Redesigning an antibody Fv against UPF0235 protein DEA31_01000

The target was UPF0235 protein DEA31_01000 from Alphaproteobacteria, whose residues carry no prefix: MNDSKRTFNVRVIPRARQNRVEIAPDGMLRVHTTAAPADGAANAAVIKMLAAHFDVPKTSIQIVRGASARDKVIQF

The starting Fv, numbered sequentially along its heavy (H:) and light (L:) chains, was: VH: QVQLQQSGPRLVRPSQTLSLTCAISGDSITSNNVAWSWIRQSPSRGLEWLGRTYVSIKPKNYYAVSVKSRITVNPDTSRNQFTLQLNSVTPEDTALYYCARFGVDPENYEKSAYWGQGTLVTVSS VL: QSALTQPASVSGSPGQSITISCTGTSSNIGGYDYVSWYQQHPDKAPKVLLYDVSNRASGVSSRFSGSKSGNTASLTISGLQAEDQADYHCSSQDGDEREVFGGGTKLTVL

Folding the sequences together gives this model.
């Protein structure tokens, strides 16, 4: 079993018209969320969207940096 | 220091396939938040994005509309390189071809671009 | 025809400021905050100056600045120096899948 975790830089774009994950041409993941930029609810929405994007369980995704910021580092 | 070293033929005949290789040193092709791209340059068209591949974000290729029926970009993780194949070339494909790495630094969120040295490819009989 | 329109050439004297425009559409410059500017000296690969409209790449002088309004992005070079003589290219995301470049601008320092 591979114990290594993957780490990605993510930019959250709150108050978007719809939820979607976009891969920018420079490799940044942009997470467009309808949620307001509140810390708890927005982060839960972001984790749910990234879990769907990567096809992994939500519980495997951790925000390891930038929990209160639009620029986040995730790990799974 | 990241470096991209290009190789491949400099003369290709019309109707043949143009194949170029971009070897990566100082980084892994599997690096997160990185796009591996091909761009060409000619006096008449300037810089023209051809396509890109992602490896670790989600393996997926994106191609310019003008070449999408003829282009393939392939990562090769075992050799730490990626290739361009452009089928059915014509003299209009004569250009200086660049590979490039576009990425985001995980520590400071700075974006970077590294370009290969360029390969001038002439398509002629 | 390039998807983004740049002037073919601009010129300026040392110490002056110049601005290079890059005009696209709502599907690229107007729709995304992903505009990059590249400097290219003769016989060299392009070098990124700015990304995300206005962010300077590491090691790039504060004399280089960027902005956009509507469908037009701008590169401004202040305190013009002889080594700034080069070709300048803009690029933008074009929809979710594509990327486009301008035709390039030759800057001459007189």

No binding measurements enter this account; every structure and outcome was computed.

In the H:K58S/H:F102R variant, the binder's predicted hold on the target was far weaker than that of the starting design, which remained the reference. H:K58 had only grazed I23 and H53, while the ring of H:F102 had rested against D26. The variant could not be placed reliably on the target, so its contacts could not explain the loss.

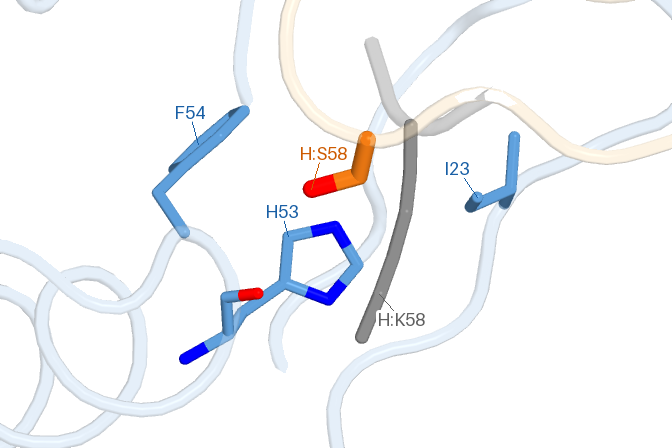
H:K58S near I23, H53 and F54, overlaid on the reference pose, with the old side chain gray, the new one orange and target residues blue. Here and below, any dashes link polar atoms that lie close in one sampled model; the text follows the consensus of the predictions, so the two can differ.

With L:Q93F/L:R98A, the binder's predicted affinity rose. In CDR-L3, L:Q93 had hydrogen-bonded to E22 and R30 and touched P25. Phenylalanine gave up those bonds but lay against E22, A24, P25 and R30, suggesting that a broad ring suited this patch, where even the charged residues offer nonpolar stems. Position L:98 made no lasting contact before or after, though its contribution was not tested separately. This variant became the reference.

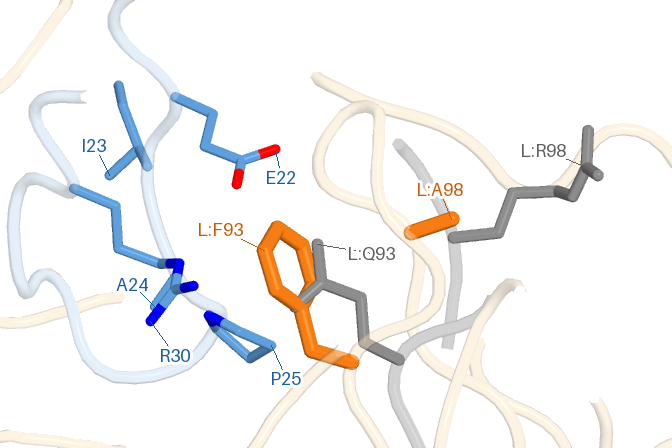
L:Q93F/L:R98A with target residues E22, I23, A24, P25 and R30.

In terms of binding, H:N33V/H:Y54S/H:Y109H was predicted to be inferior to the reference. In CDR-H1, valine kept contact with F8 but could not reproduce the asparagine's hydrogen bonds to T7 and N9. Serine lost the hold of H:Y54 on I23 and A24, and histidine touched only D71 where H:Y109 had also reached R65 and V73. Each replacement thinned the interface, so any could have contributed.

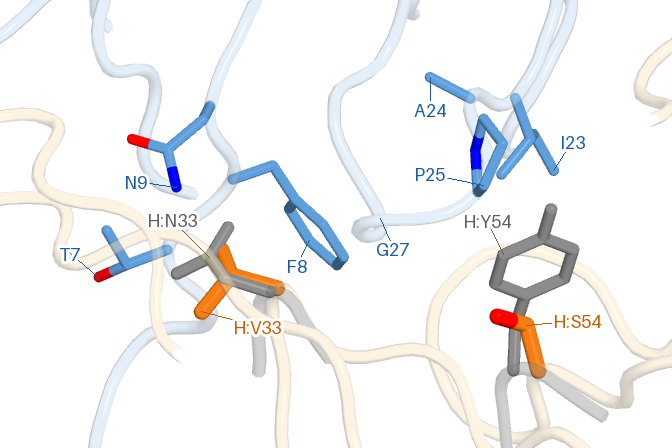
H:N33V/H:Y54S with target residues T7, F8, N9, I23 and A24.

The computed affinity of H:Y54D/H:Y109N/H:E110D/L:F93Y came out about even with the reference, which was kept. In a shifted pose, H:D54 still touched I23 but lacked the tyrosine's backbone bonds, H:N109 barely reached the target, and H:110 remained out of steady contact. Meanwhile L:Y93, with its added hydroxyl, formed hydrogen bonds to R20 and E22. Gains and losses may have cancelled.

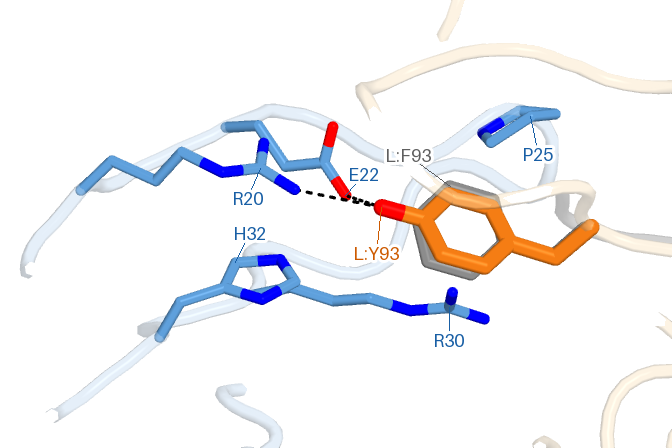
L:F93Y near R20, E22, P25 and R30, with the old binder overlaid on the new pose.

In the H:N33Q/H:A35V/L:E97G variant, the modelled hold on the target was stronger. Glutamine, unlike the earlier valine, preserved an amide at H:33, bonding to N9 and the G27 backbone while lying against F8. H:V35 settled on P25, which alanine had hardly reached. Glycine surrendered the close contacts of L:E97 with E22 and I23, but H:R52 picked up a bond to the I23 backbone. A closer fit of CDR-H1 plausibly helped, and all three replacements entered the reference.

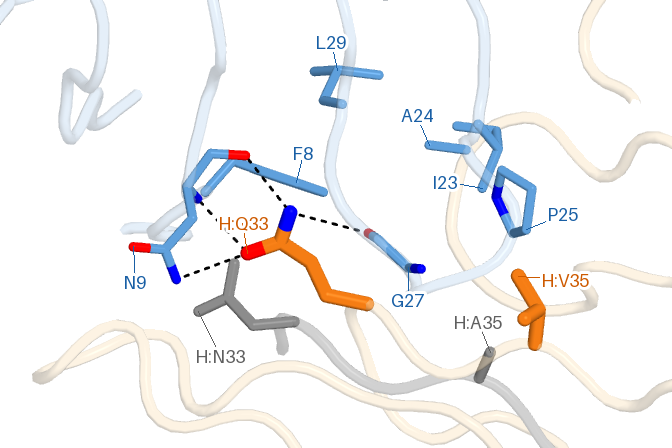
H:N33Q/H:A35V with target residues F8, N9, P25 and G27.

When the binder was modified through H:Y54G/H:D105A/L:G95F, its predicted affinity fell sharply. H:Y54 had leaned on I23, while H:D105 and L:G95 had used their backbones to bond to N9 and R20, respectively. No dependable complex emerged. Adding or removing glycine can change a loop's shape, but that explanation remained conjecture.

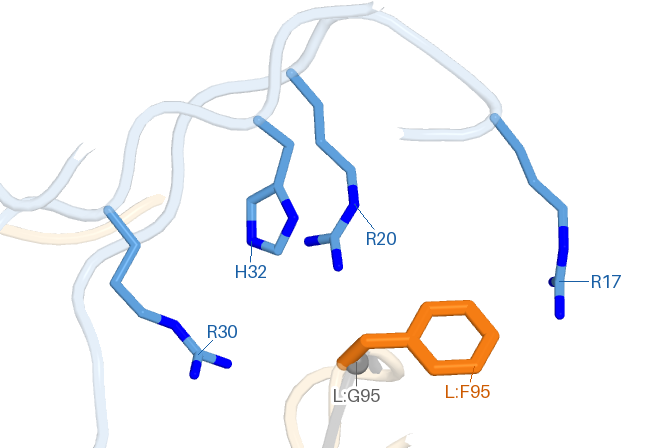
L:G95F near R17, R20, R30 and H32, overlaid on the reference pose.

For binding, H:R52L/L:G95E was predicted to be roughly on par with the reference and was not carried forward. In CDR-H2, leucine retained the arginine's contact with P25 but lost A24 and the bond to the I23 backbone. L:E95 kept the backbone bond to R20 and added a salt bridge with R17. Either the bridge offset a loss, or neither change mattered much.

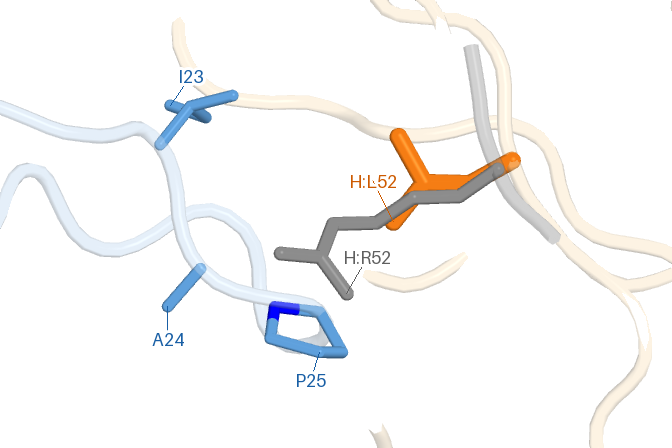
H:R52L beside I23, A24 and P25.

The computed affinity of H:K58P/H:E107R/L:G97E came out far behind the reference. H:K58 had lain against the helix residues H53 and F54, the backbone of H:E107 had bonded to R65, and L:G97 had scarcely met the target. Proline might have distorted CDR-H2, or the new arginine might have been repelled by R65, but the modelled placement was too uncertain to tell.

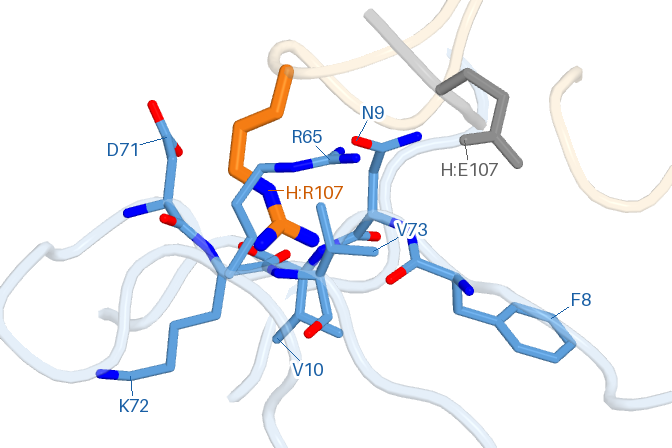
H:E107R near N9, R65, D71 and V73, overlaid on the reference pose.

In the H:V35I/L:F93Y/L:E99D variant, the predicted hold was much weaker. Isoleucine spread from P25 onto D26 and G27, L:Y93 traded contact with D26 for a hydrogen bond to E22, and L:D99 stayed on P25. These local changes did not explain so large a drop. Elsewhere, H:V104 and H:K111 lost M28 and H:K58 lost F54, hinting that added bulk had disturbed the wider fit.

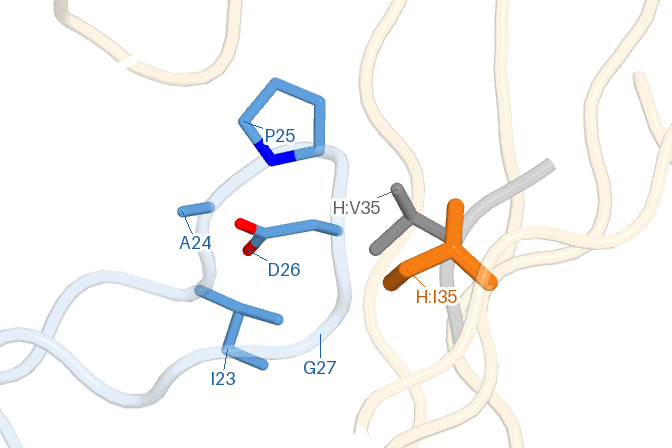
H:V35I beside P25, D26 and G27.

With H:R52T/L:D33Y/L:G97K, modelled affinity fell steeply. The replacements removed the arginine that had spanned I23 to P25, took away the CDR-L1 charge paired with R70, and put lysine where glycine had skimmed E22, P25 and R30. Without a trustworthy structure for the variant, their effects could not be told apart.

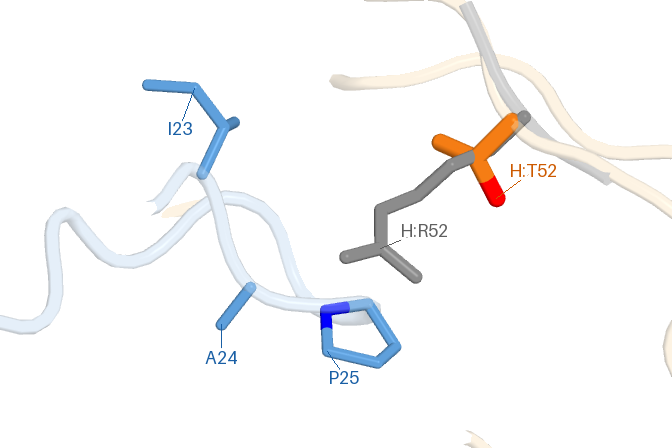
H:R52T near I23, A24 and P25, overlaid on the reference pose.

As a binder, H:R52V/H:F102Q/L:D52R was predicted to be far inferior to the reference. In CDR-L2, L:D52 had sat near the similarly charged D26, so reversing its charge might look helpful. However, the variant also gave up the H:F102 ring on D26 and the long reach of H:R52 toward I23. It yielded no reliable pose in which to check for a new charge pair.

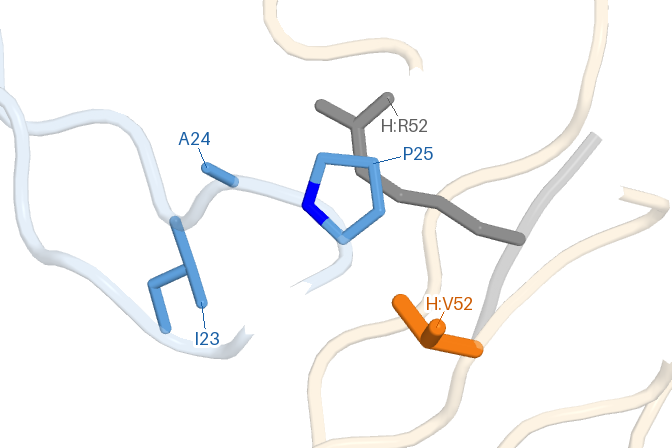
H:R52V with target residues I23, A24 and P25.

The predicted affinity of H:R52V/H:I57Y/H:K58S/L:F93D came out behind the reference. H:V52 made no steady contact, H:Y57 exchanged F8 for F76, and H:S58 only brushed H53 and F54. L:D93 gained a salt bridge with R30, while H:K111 lost its own with D26. The new ion pair apparently could not make up for the losses around it.

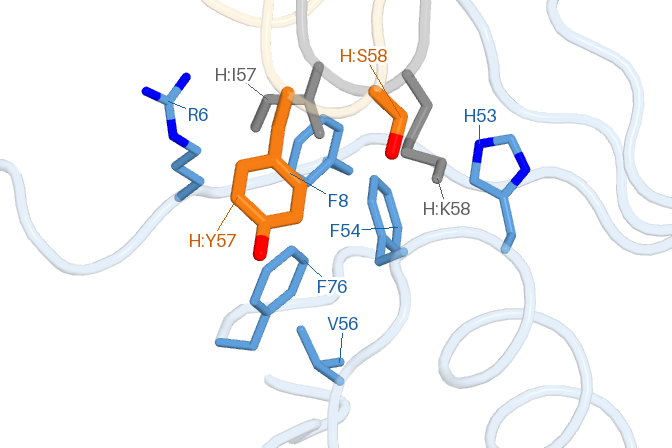
H:I57Y/H:K58S with target residues R6, F8, H53, F54 and F76.

In the H:R52I/H:Y54I variant, the computed hold on the target was far weaker. Both isoleucines found nonpolar partners, H:I52 on I23 and P25 and H:I54 on F8 and I23, but the arginine's bond to the I23 backbone vanished. The pose shifted, and H:Q33 engaged T7 while losing its packing and backbone bond at N9. New hydrophobic contacts seemingly came at the expense of the neighbouring loop's alignment.

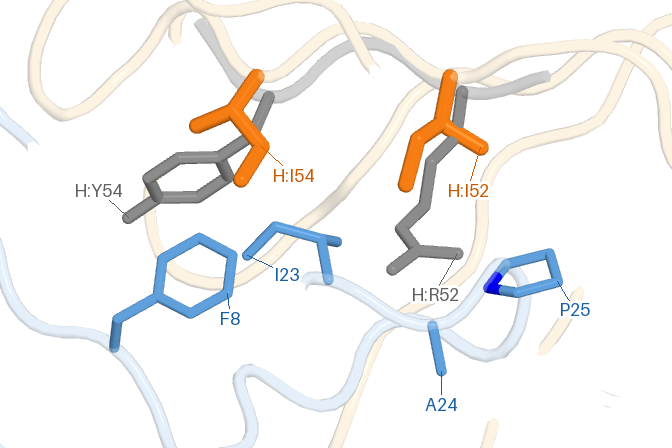
H:R52I/H:Y54I near F8, I23, A24 and P25, with the old binder overlaid on the new pose.

When the binder was modified through H:I57M/H:V104N, its predicted affinity fell. Methionine kept the isoleucine's contacts with R6, F8 and F54 and added F76. In CDR-H3, H:V104 had nestled against N9 and M28, whereas the polar asparagine merely grazed N9 and D26. H:Q33 also lost a bond to N9. The contacts pointed toward H:V104N as the costlier replacement, although it was never tried alone.

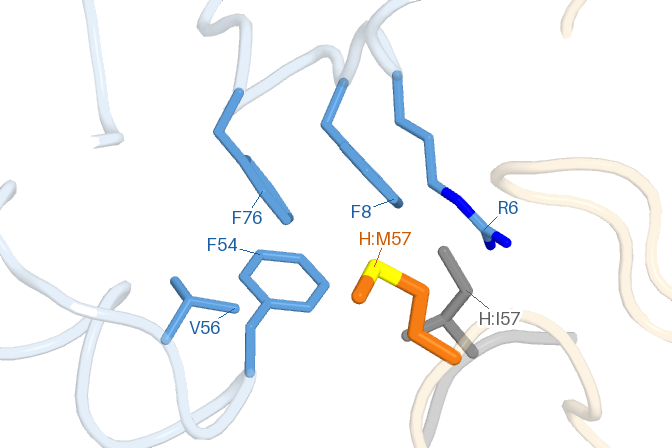
H:I57M among R6, F8, F54 and F76.

In terms of binding, H:Y54D/H:G103T/H:N108K/L:Y34D was predicted to be superior to the reference. In CDR-L1, L:Y34 had rested on R11 and R30, and aspartate formed a salt bridge with R30 despite lying near D26. H:D54 only brushed I23, while nearby H:R52 gained a bond to the A24 backbone. H:103 still barely met D26, and H:108 still had no stable partner. The salt bridge was a plausible source of the gain, but its effect was not isolated, and all four replacements were kept.

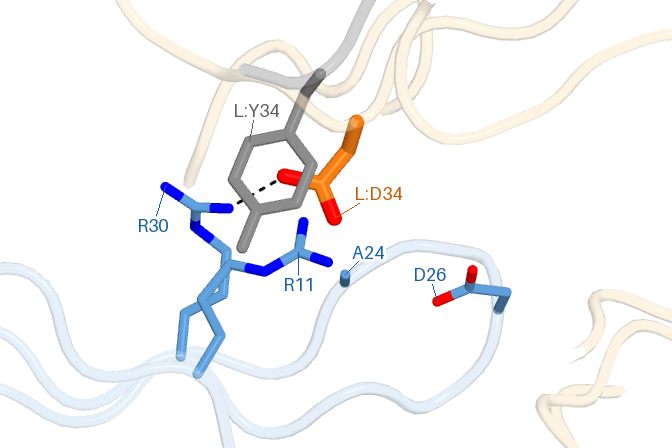
L:Y34D with target residues R11, A24, D26 and R30.

That variant was the best overall, with a confidently modelled interface and far better predicted binding than the start. It carried H:N33Q/H:A35V/H:Y54D/H:G103T/H:N108K and L:Y34D/L:Q93F/L:E97G/L:R98A.

Its sequence was: VH: QVQLQQSGPRLVRPSQTLSLTCAISGDSITSNQVVWSWIRQSPSRGLEWLGRTDVSIKPKNYYAVSVKSRITVNPDTSRNQFTLQLNSVTPEDTALYYCARFTVDPEKYEKSAYWGQGTLVTVSS VL: QSALTQPASVSGSPGQSITISCTGTSSNIGGYDDVSWYQQHPDKAPKVLLYDVSNRASGVSSRFSGSKSGNTASLTISGLQAEDQADYHCSSFDGDGAEVFGGGTKLTVL

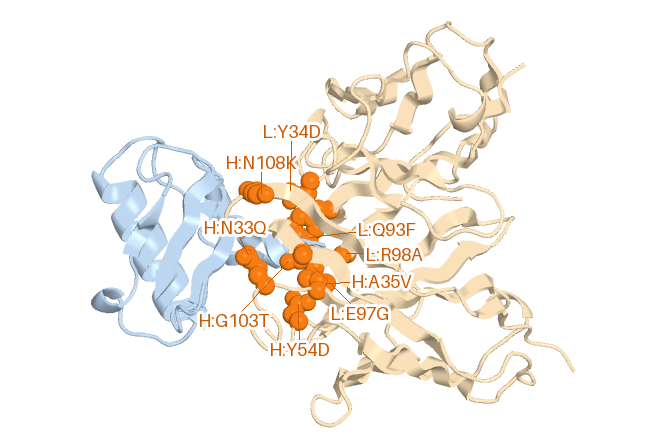
The final complex, with the target pale blue, the binder pale orange and side chains that differ from the start as orange spheres.

The predictions favored a binder that hydrogen-bonded along the target's R6 to N9 strand and surrounded its P25 and D26 loop. On the strand, this meant amides at H:32 and H:33, supported by the nonpolar H:I57 and H:V104. Around the loop, it meant valine at H:35 and phenylalanine at L:93 and H:102, with H:R52 bonding to the adjacent backbone. H:K58 reached H53, and H:Y109 covered N9, D71 and V73. Acidic light-chain residues met the target's arginines: L:D33 with R70, L:D34 with R30, L:D52 with R11 and L:D96 with R20. A ring at H:54 was dispensable in some combinations.

Because replacements always came in groups, the warnings are tentative. The predictions disfavored every variant with a beta-branched residue at H:52, though one with leucine was tolerated. They also went against those that replaced H:K58, made H:102 or H:104 polar, removed the amide at H:33 or enlarged H:35 to isoleucine, and they did not reliably reward an extra salt bridge or hydrophobic contact when established ones were lost alongside it.